# Reshaping a nanobody against a DUF6894 protein

The target is a DUF6894 domain-containing protein from Hyphomicrobiales: MGRYYFDLNNGDGRFVDEDGLEFDTREQAVDAASRILLDIARDEIPEMGRGIASISMRDAQSKPIGIISLTFLTEWFDESADQQNHADR

The starting binder is a nanobody: QVQLQESGGGLVQAGGSLRLSCAASGSTGRILSMGWYRQAPGKQREFVAISISFLEQLAGSVKGRFTISRDNAKNTVYLQMNSLEPEDTAVYYCNVKKYSDDYWGQGTQVTVSA

Co-folded model of the target and the binder:
Amino acid sequence: MGRYYFDLNNGDGRFVDEDGLEFDTREQAVDAASRILLDIARDEIPEMGRGIASISMRDAQSKPIGIISLTFLTEWFDESADQQNHADR
Amino acid sequence: QVQLQESGGGLVQAGGSLRLSCAASGSTGRILSMGWYRQAPGKQREFVAISISFLEQLAGSVKGRFTISRDNAKNTVYLQMNSLEPEDTAVYYCNVKKYSDDYWGQGTQVTVSA
């Protein structure tokens, strides 16, 4: 049983977790952080078209122990592919 | 800007129950967490319960007696308080967190008489 702190960042804003959450193991804390990040990204990605979201994890002594992040990017393939395939172009 | 409307406090005898509600309105997109804190006279404000994503956690002192729930369609968080004790007497504050912003309700008094 330990207390973990999840600091959230979406590139424009930051949420510092001052209260923390209790988990039996680090692995459970990582799993929870991953699921929270996915829930947040689901709402944010459609509105931005491109985005980065992260959770930085700290242990009970406020020591950083890891970061989990998601990046979403849409790249469009335009006439450039046609130009590359054209013999004289 | 998020506006918070709390309700449900009051006077109750020990062993009784109360249900607190907190409805968020305004710029309610991207709410990260909704929760409850309390402050008794002469004490520091203390954590009671939080709802974040799928996760719900309660302070150890209220586990088994209190339950937090959330209606995302209404942007409303509830605190069901059962088996109330005089030590639960406090002003209860709703808290809503977004990126870079922290919102607090004005508080609602809960008084538990012996």

The target site combines a helical face (Ala32, Arg35, Ile36, Asp39, Ile40), strand residues (Phe6, Leu8, Leu21) and a loop carrying Arg14 and Phe15. Much of it is hydrophobic, with acidic residues such as Asp17, Asp19 and Glu44 alongside. Numbering is sequential along each chain, without an antibody scheme.

All structures and binding effects here are computed, and none has been measured. Each candidate is built on and compared with the template, the best design so far.

## Ser53Gln/Tyr99His

What happens when two binding loops change together? In CDR2, Ser53 touches target Ile36 and hydrogen-bonds to Asp39, while Tyr99 in CDR3 lies against target Leu8, Asn9, Asn10, Gly13 and Arg14.

Computed binding drops sharply. No reliable pose emerges, and neither replacement can be blamed individually.

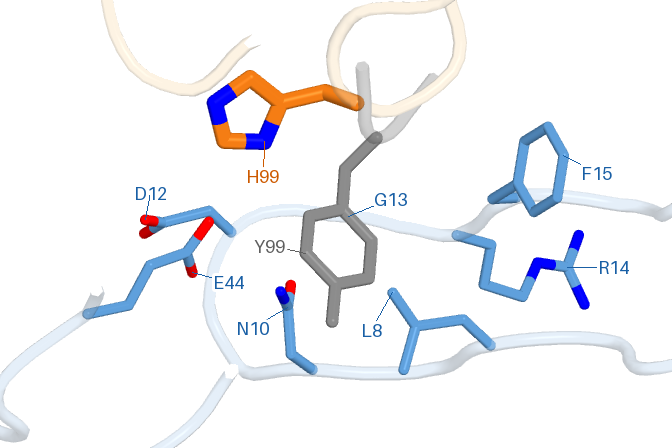
Tyr99His near target Asn10 and Arg14, with the old side chain gray, the new one orange and target residues blue. Throughout, dashed lines are the polar contacts of just the one model drawn; a bond that most other predictions lack is treated as absent in the text.

## Leu32Met

How does methionine compare with CDR1's Leu32, which rests on target Phe15 and Ile40?

It is predicted to impair binding. The complex is too uncertain to inspect, but a flexible, unbranched chain may fit this surface less snugly.

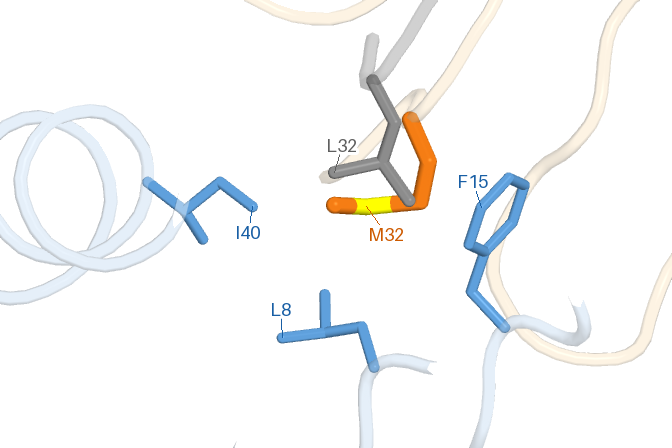
Leu32Met beside target Leu8, Phe15 and Ile40.

## Ile52Phe

What does an aromatic ring do in place of CDR2's Ile52, which touches target Ile36?

Computed binding hardly moves, and the template stays. Phe52 keeps that contact and reaches target Leu8 and Phe15, but its CDR2 neighbours lose packing against target Leu21, Ala32 and Asp39, perhaps cancelling the gain.

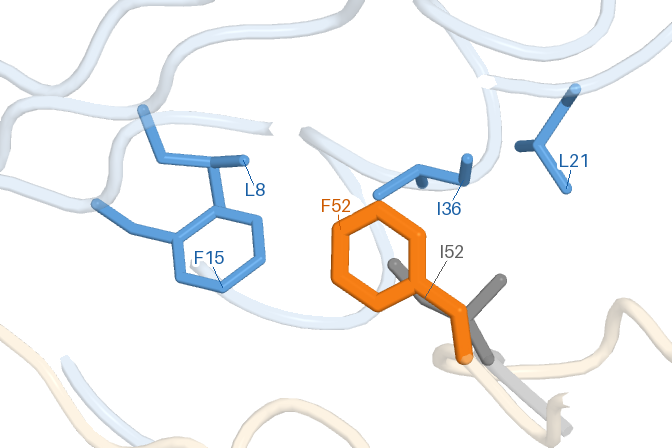
Ile52Phe among target Leu8, Phe15, Leu21 and Ile36.

## Tyr99Leu

What if leucine replaces the binder's Tyr99, which stretches along the target from Leu8 to Arg14?

The replacement is predicted to be harmless, though it is not kept. Leu99 touches only target Leu8 and Asn10, and binder Ser100 loses its hydrogen bonds to target Arg14. A new salt bridge from binder Arg30 to target Glu44 may compensate.

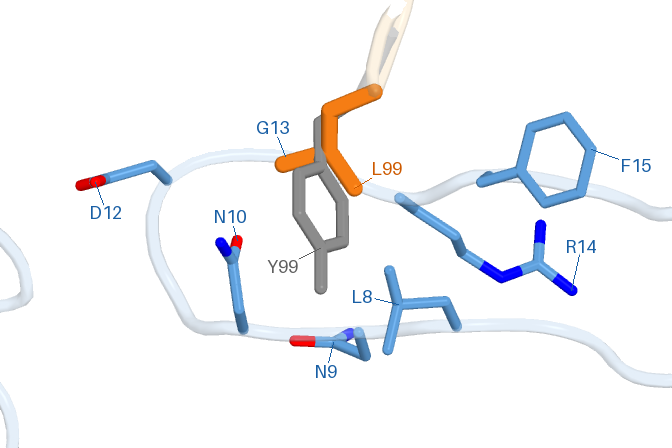
Tyr99Leu near target Leu8, Asn10 and Arg14.

## Ser53Asn/Phe54Val

How does CDR2 respond to changes facing the helix? Ser53 hydrogen-bonds to target Asp39, and Phe54 leans on target Ala32 and Arg35.

This candidate underperforms badly in silico and has no dependable pose. Disturbing the serine's hydrogen bond is one possible cause, but the pair does not isolate it.

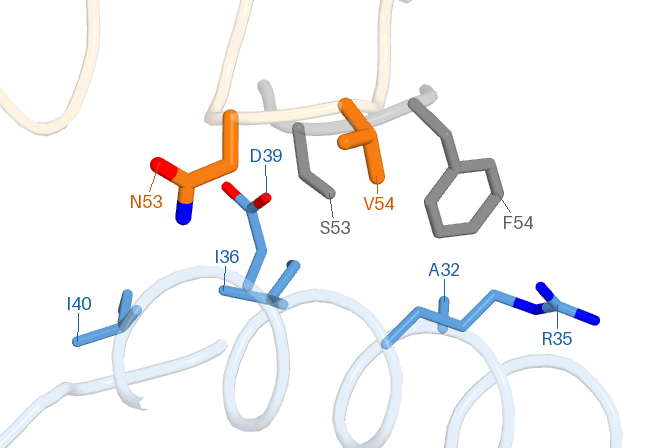
Ser53Asn/Phe54Val opposite target Ala32, Arg35 and Asp39.

## Leu32Phe/Gln57Ile

What comes of a ring in CDR1 and another hydrophobic residue in CDR2? Leu32 contacts target Phe15 and Ile40. Gln57 lies against target Leu21 and Glu22, hydrogen-bonding to the latter's backbone.

The pair is predicted to be very harmful, and the binder's placement is unresolved. Isoleucine's side chain cannot make that hydrogen bond, and phenylalanine may crowd its neighbours; either could contribute.

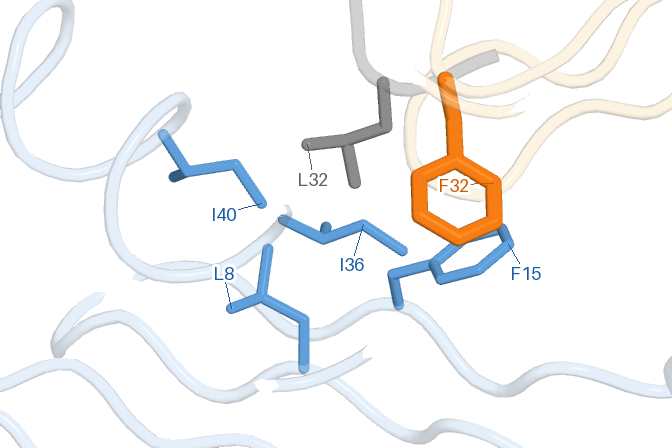
Leu32Phe near target Phe15, Ile36 and Ile40.

## Ile52Met

Does a flexible chain make a difference where CDR2's Ile52 meets target Ile36?

Predicted binding is about the same, so the starting design remains the template. Met52 trades that contact for target Leu8 and Phe15, apparently relocating the packing without improving it.

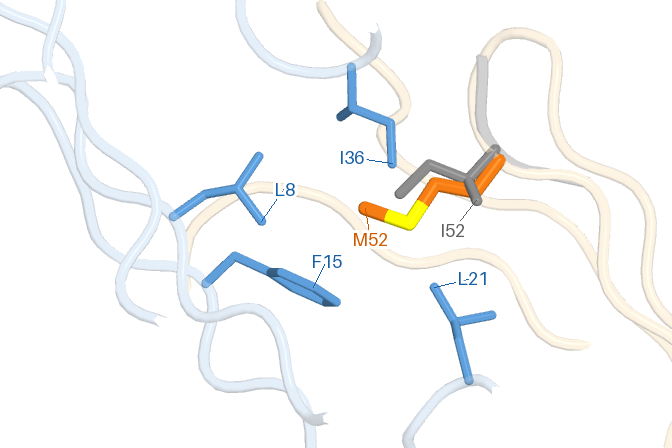
Ile52Met among target Leu8, Phe15 and Ile36.

## Leu32Ile/Ile52Phe

What if CDR1 and CDR2 both change over the hydrophobic patch? Leu32 sits on target Phe15 and Ile40, and Ile52 on target Ile36.

Computed binding goes up, and this becomes the template. Ile32 contacts target Leu8 and Phe15, while Phe52 spans target Leu8, Phe15, Asp17, Leu21 and Ile36. Binder Arg30 also gains a salt bridge to target Asp43.

Since Ile52Phe alone was neutral, Leu32Ile appears to matter, either by itself or because its different branching helps the ring settle.

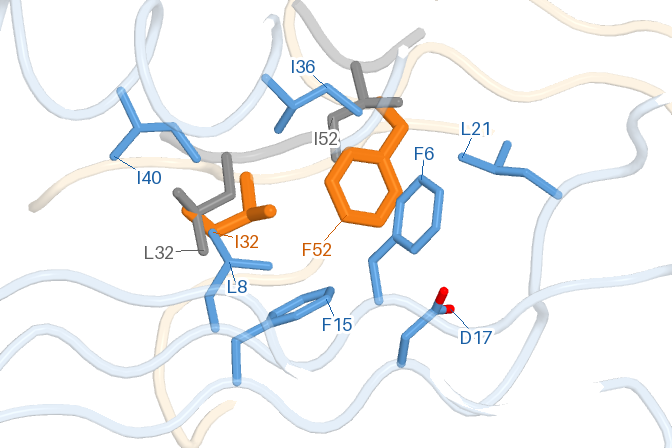
Leu32Ile/Ile52Phe with target Leu8, Phe15, Leu21 and Ile36.

## Phe54Pro

How does proline fare in place of CDR2's Phe54, which now touches target Arg35, Ile36 and Asp39?

It is predicted to improve binding and is carried forward. Pro54 touches the same residues, while binder Leu55 gains target Ala32 and binder Tyr99 hydrogen-bonds to target Asn10, although some other contacts lapse. A compact side chain may sit more comfortably against the helix, and proline also restricts backbone motion.

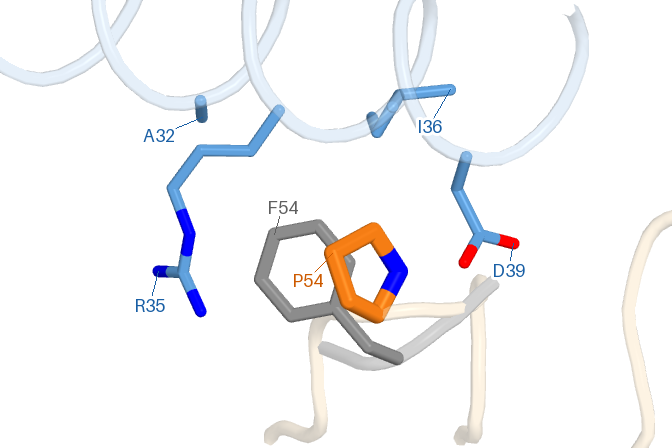
Phe54Pro facing target Arg35, Ile36 and Asp39.

## Leu55Gly

What follows from removing the side chain of CDR2's Leu55, which contacts target Leu21, Phe23, Ala32 and Ile36?

Computed binding falls steeply, with no trustworthy pose. Glycine probably leaves a hydrophobic gap between the target's strand and helix, and may loosen the loop too.

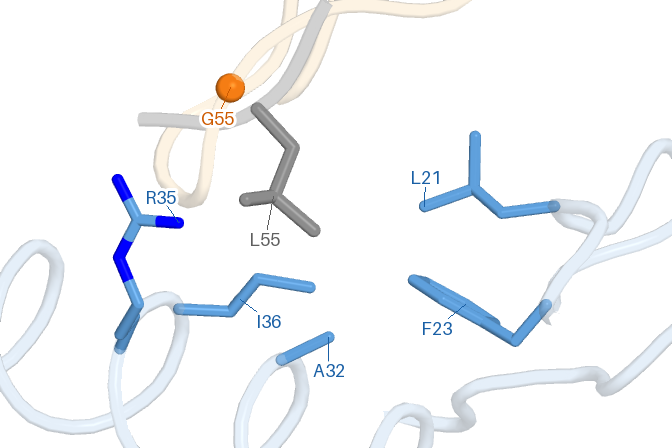
Leu55Gly, laid onto the template's pose, near target Leu21, Phe23, Ala32 and Ile36.

## Phe52Trp/Tyr99Val

What if one side chain grows while another shrinks? CDR2's Phe52 contacts target Leu8, Phe15, Leu21 and Ile36. CDR3's Tyr99 covers the target loop and hydrogen-bonds to target Asn10 and Glu44.

The candidate ties with the template in silico and is set aside. Trp52 exchanges target Leu8 for Phe6, and Val99 retains only target Gly13 and Arg14. Both may be tolerated, or their effects may offset each other.

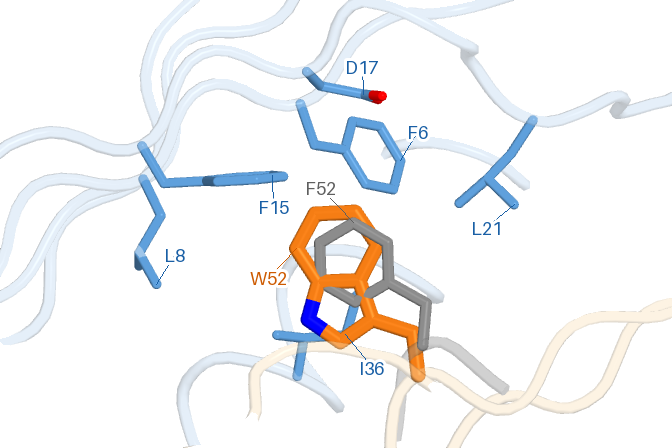
Phe52Trp among target Phe6, Phe15, Leu21 and Ile36.

## Pro54Tyr

How does tyrosine suit the spot where CDR2's Pro54 meets target Arg35, Ile36 and Asp39?

The replacement is predicted to be harmful. Tyr54 lacks the Asp39 contact, binder Arg30 shifts a salt bridge from target Asp39 to Glu44, and binder Leu55 leaves target Ala32. A bulky ring here seems to disturb the fit along the helix.

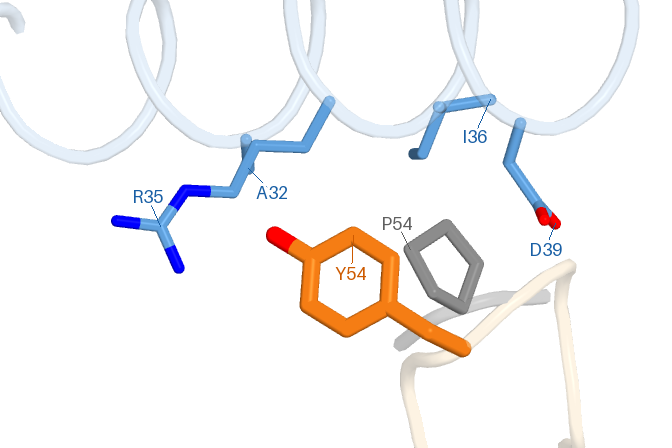
Pro54Tyr facing target Arg35, Ile36 and Asp39.

## Ile32Leu/Phe52Ile

With Pro54 in place, what does restoring these original binder residues do? Ile32 and Phe52 both touch target Leu8 and Phe15, and the ring also reaches target Leu21 and Ile36.

Computed binding goes down. Leu32 returns to target Phe15 and Ile40, and Ile52 to Ile36 alone, suggesting that broader coverage of the patch still matters.

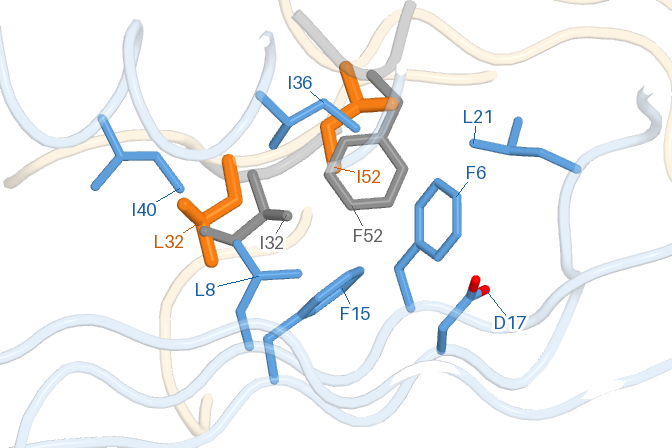
Ile32Leu/Phe52Ile with target Leu8, Phe15, Ile36 and Ile40.

## Leu55Ile

Does branching matter at CDR2's Leu55, which lies against target Leu21, Phe23, Ala32 and Ile36?

Isoleucine outperforms leucine in silico and enters the template. It loses target Phe23 and keeps the rest, so the contacts alone do not explain the gain.

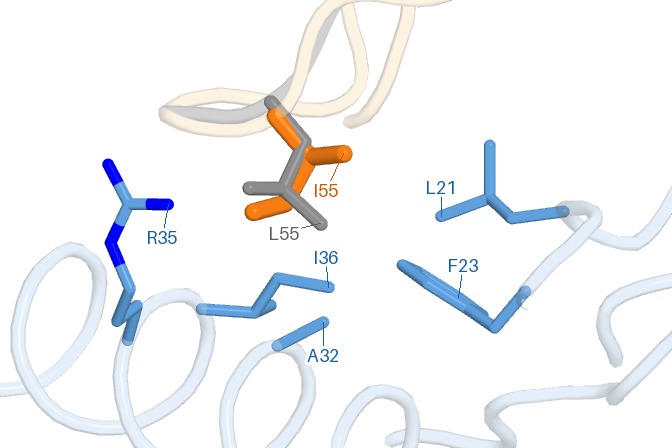
Leu55Ile beside target Leu21, Phe23, Ala32 and Ile36.

## Ser100Thr

What does an extra methyl group do at CDR3's Ser100, which by now has no consistent target contact?

It is predicted to be harmless but is not adopted. Thr100 only grazes target Arg14, probably too lightly to matter.

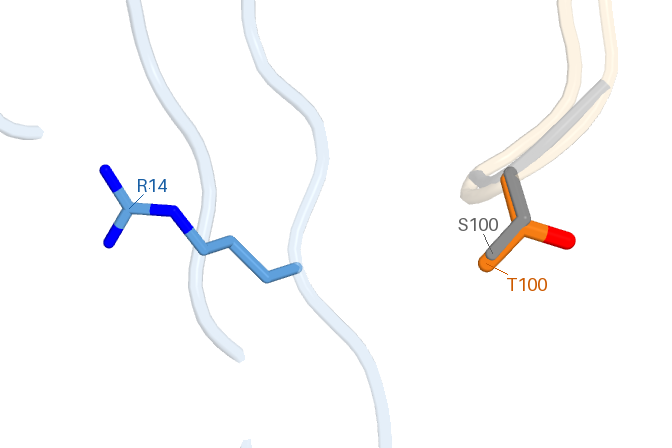
Ser100Thr near target Arg14.

## Lys97Asn

What if a shorter, neutral residue replaces CDR3's Lys97, which rests on target Phe15 and forms a salt bridge with Asp19?

This is predicted to impair binding. Asn97 keeps the Phe15 contact but cannot supply the charge, a likely reason for the decline. Binder Tyr99 also loses its hydrogen bond to target Asn10.

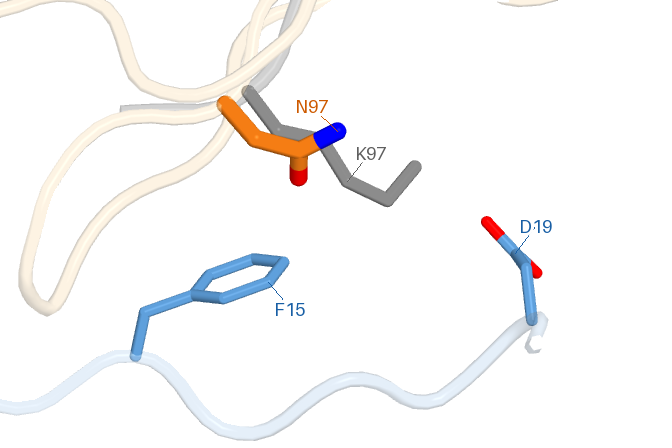
Lys97Asn beside target Phe15 and Asp19.

## Phe52Tyr

What does a hydroxyl change on CDR2's Phe52, now surrounded by target Phe6, Leu8, Phe15, Leu21 and Ile36?

Computed binding goes far down. Tyr52 hydrogen-bonds to target Asp17 but loses Phe6 and Leu8, and binder Ile55 loses target Leu21. Satisfying the hydroxyl may pull the ring from its hydrophobic seat, so a new hydrogen bond can cost more than it returns.

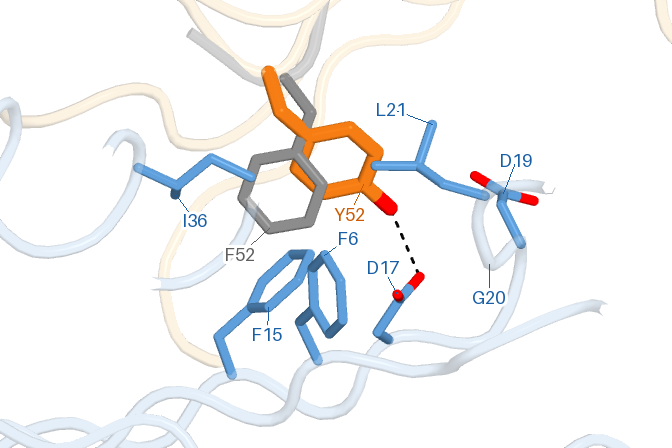
Phe52Tyr among target Phe6, Phe15, Asp17 and Leu21.

## Pro54Val

How does valine compare with CDR2's Pro54 against target Arg35, Ile36 and Asp39?

The two are about level in silico, and proline stays. Val54 holds target Arg35 and Asp39, while binder Ser53 picks up Ile36. Compactness therefore seems more important than proline's rigidity. This also casts suspicion on Ser53Asn in the earlier pair, though the template was different.

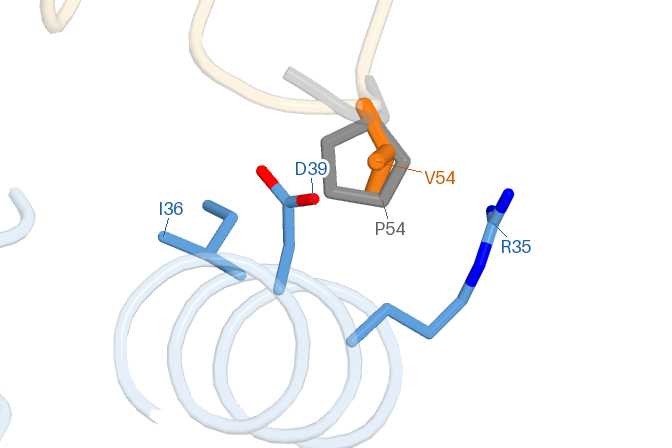
Pro54Val facing target Arg35, Ile36 and Asp39.

## Ile50Pro

What does proline do at CDR2's Ile50, which only brushes target Asp19 and Leu21?

It is predicted to impair binding severely. Pro50 makes no lasting target contact, but so small a loss hardly explains the result. Proline lacks a backbone NH and may distort the structure supporting CDR2.

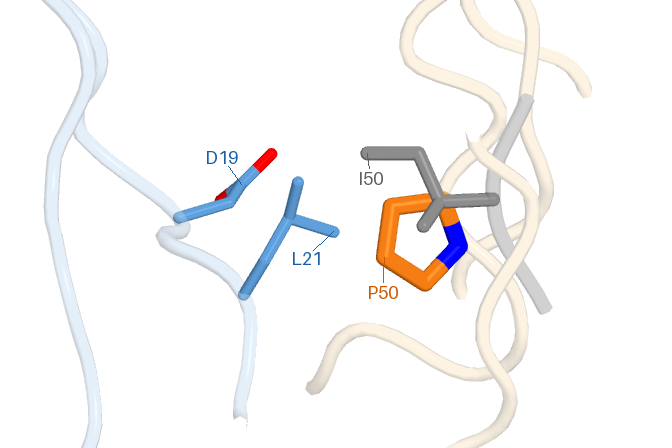
Ile50Pro near target Asp19 and Leu21.

## The final design and what the target wants

The best design carries Leu32Ile/Ile52Phe/Phe54Pro/Leu55Ile: QVQLQESGGGLVQAGGSLRLSCAASGSTGRIISMGWYRQAPGKQREFVAISFSPIEQLAGSVKGRFTISRDNAKNTVYLQMNSLEPEDTAVYYCNVKKYSDDYWGQGTQVTVSA

It far outperforms the starting nanobody in silico, although confidence in its modelled interface is moderate.

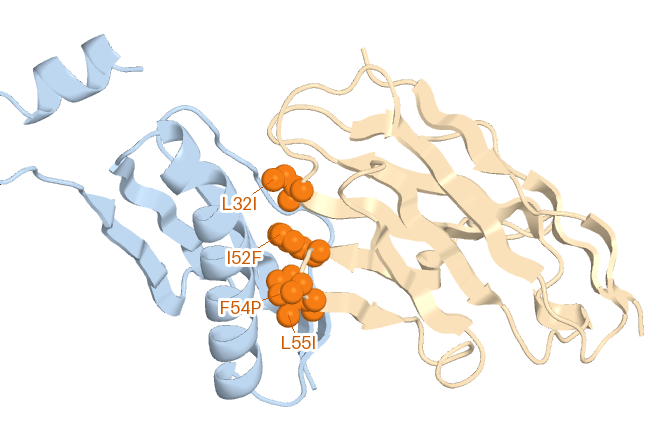
The final complex, with the target pale blue, the binder pale orange and side chains that differ from the start as orange spheres.

The predictions favor a hydrophobic centre, with binder Ile32 and Phe52 together covering target Leu8 and Phe15, and the ring extending to Phe6, Leu21 and Ile36. Against the helix they prefer a compact proline or valine at binder position 54. Position 55 calls for a branched hydrophobic residue, with isoleucine the best tried.

Around that centre, the favored design pairs binder Lys97 with target Asp19, Ser53 with target Asp39, and Gln57 with the backbone of target Glu22, though Ser53 and Gln57 were never replaced alone. Binder Arg30 and Tyr37 also engage acidic residues but were not varied. Binder positions 99 and 100 look more forgiving.

The predictions argue against methionine at binder position 32, proline at 50, tyrosine at 52, aromatic bulk at 54, glycine at 55 and giving up the lysine at 97.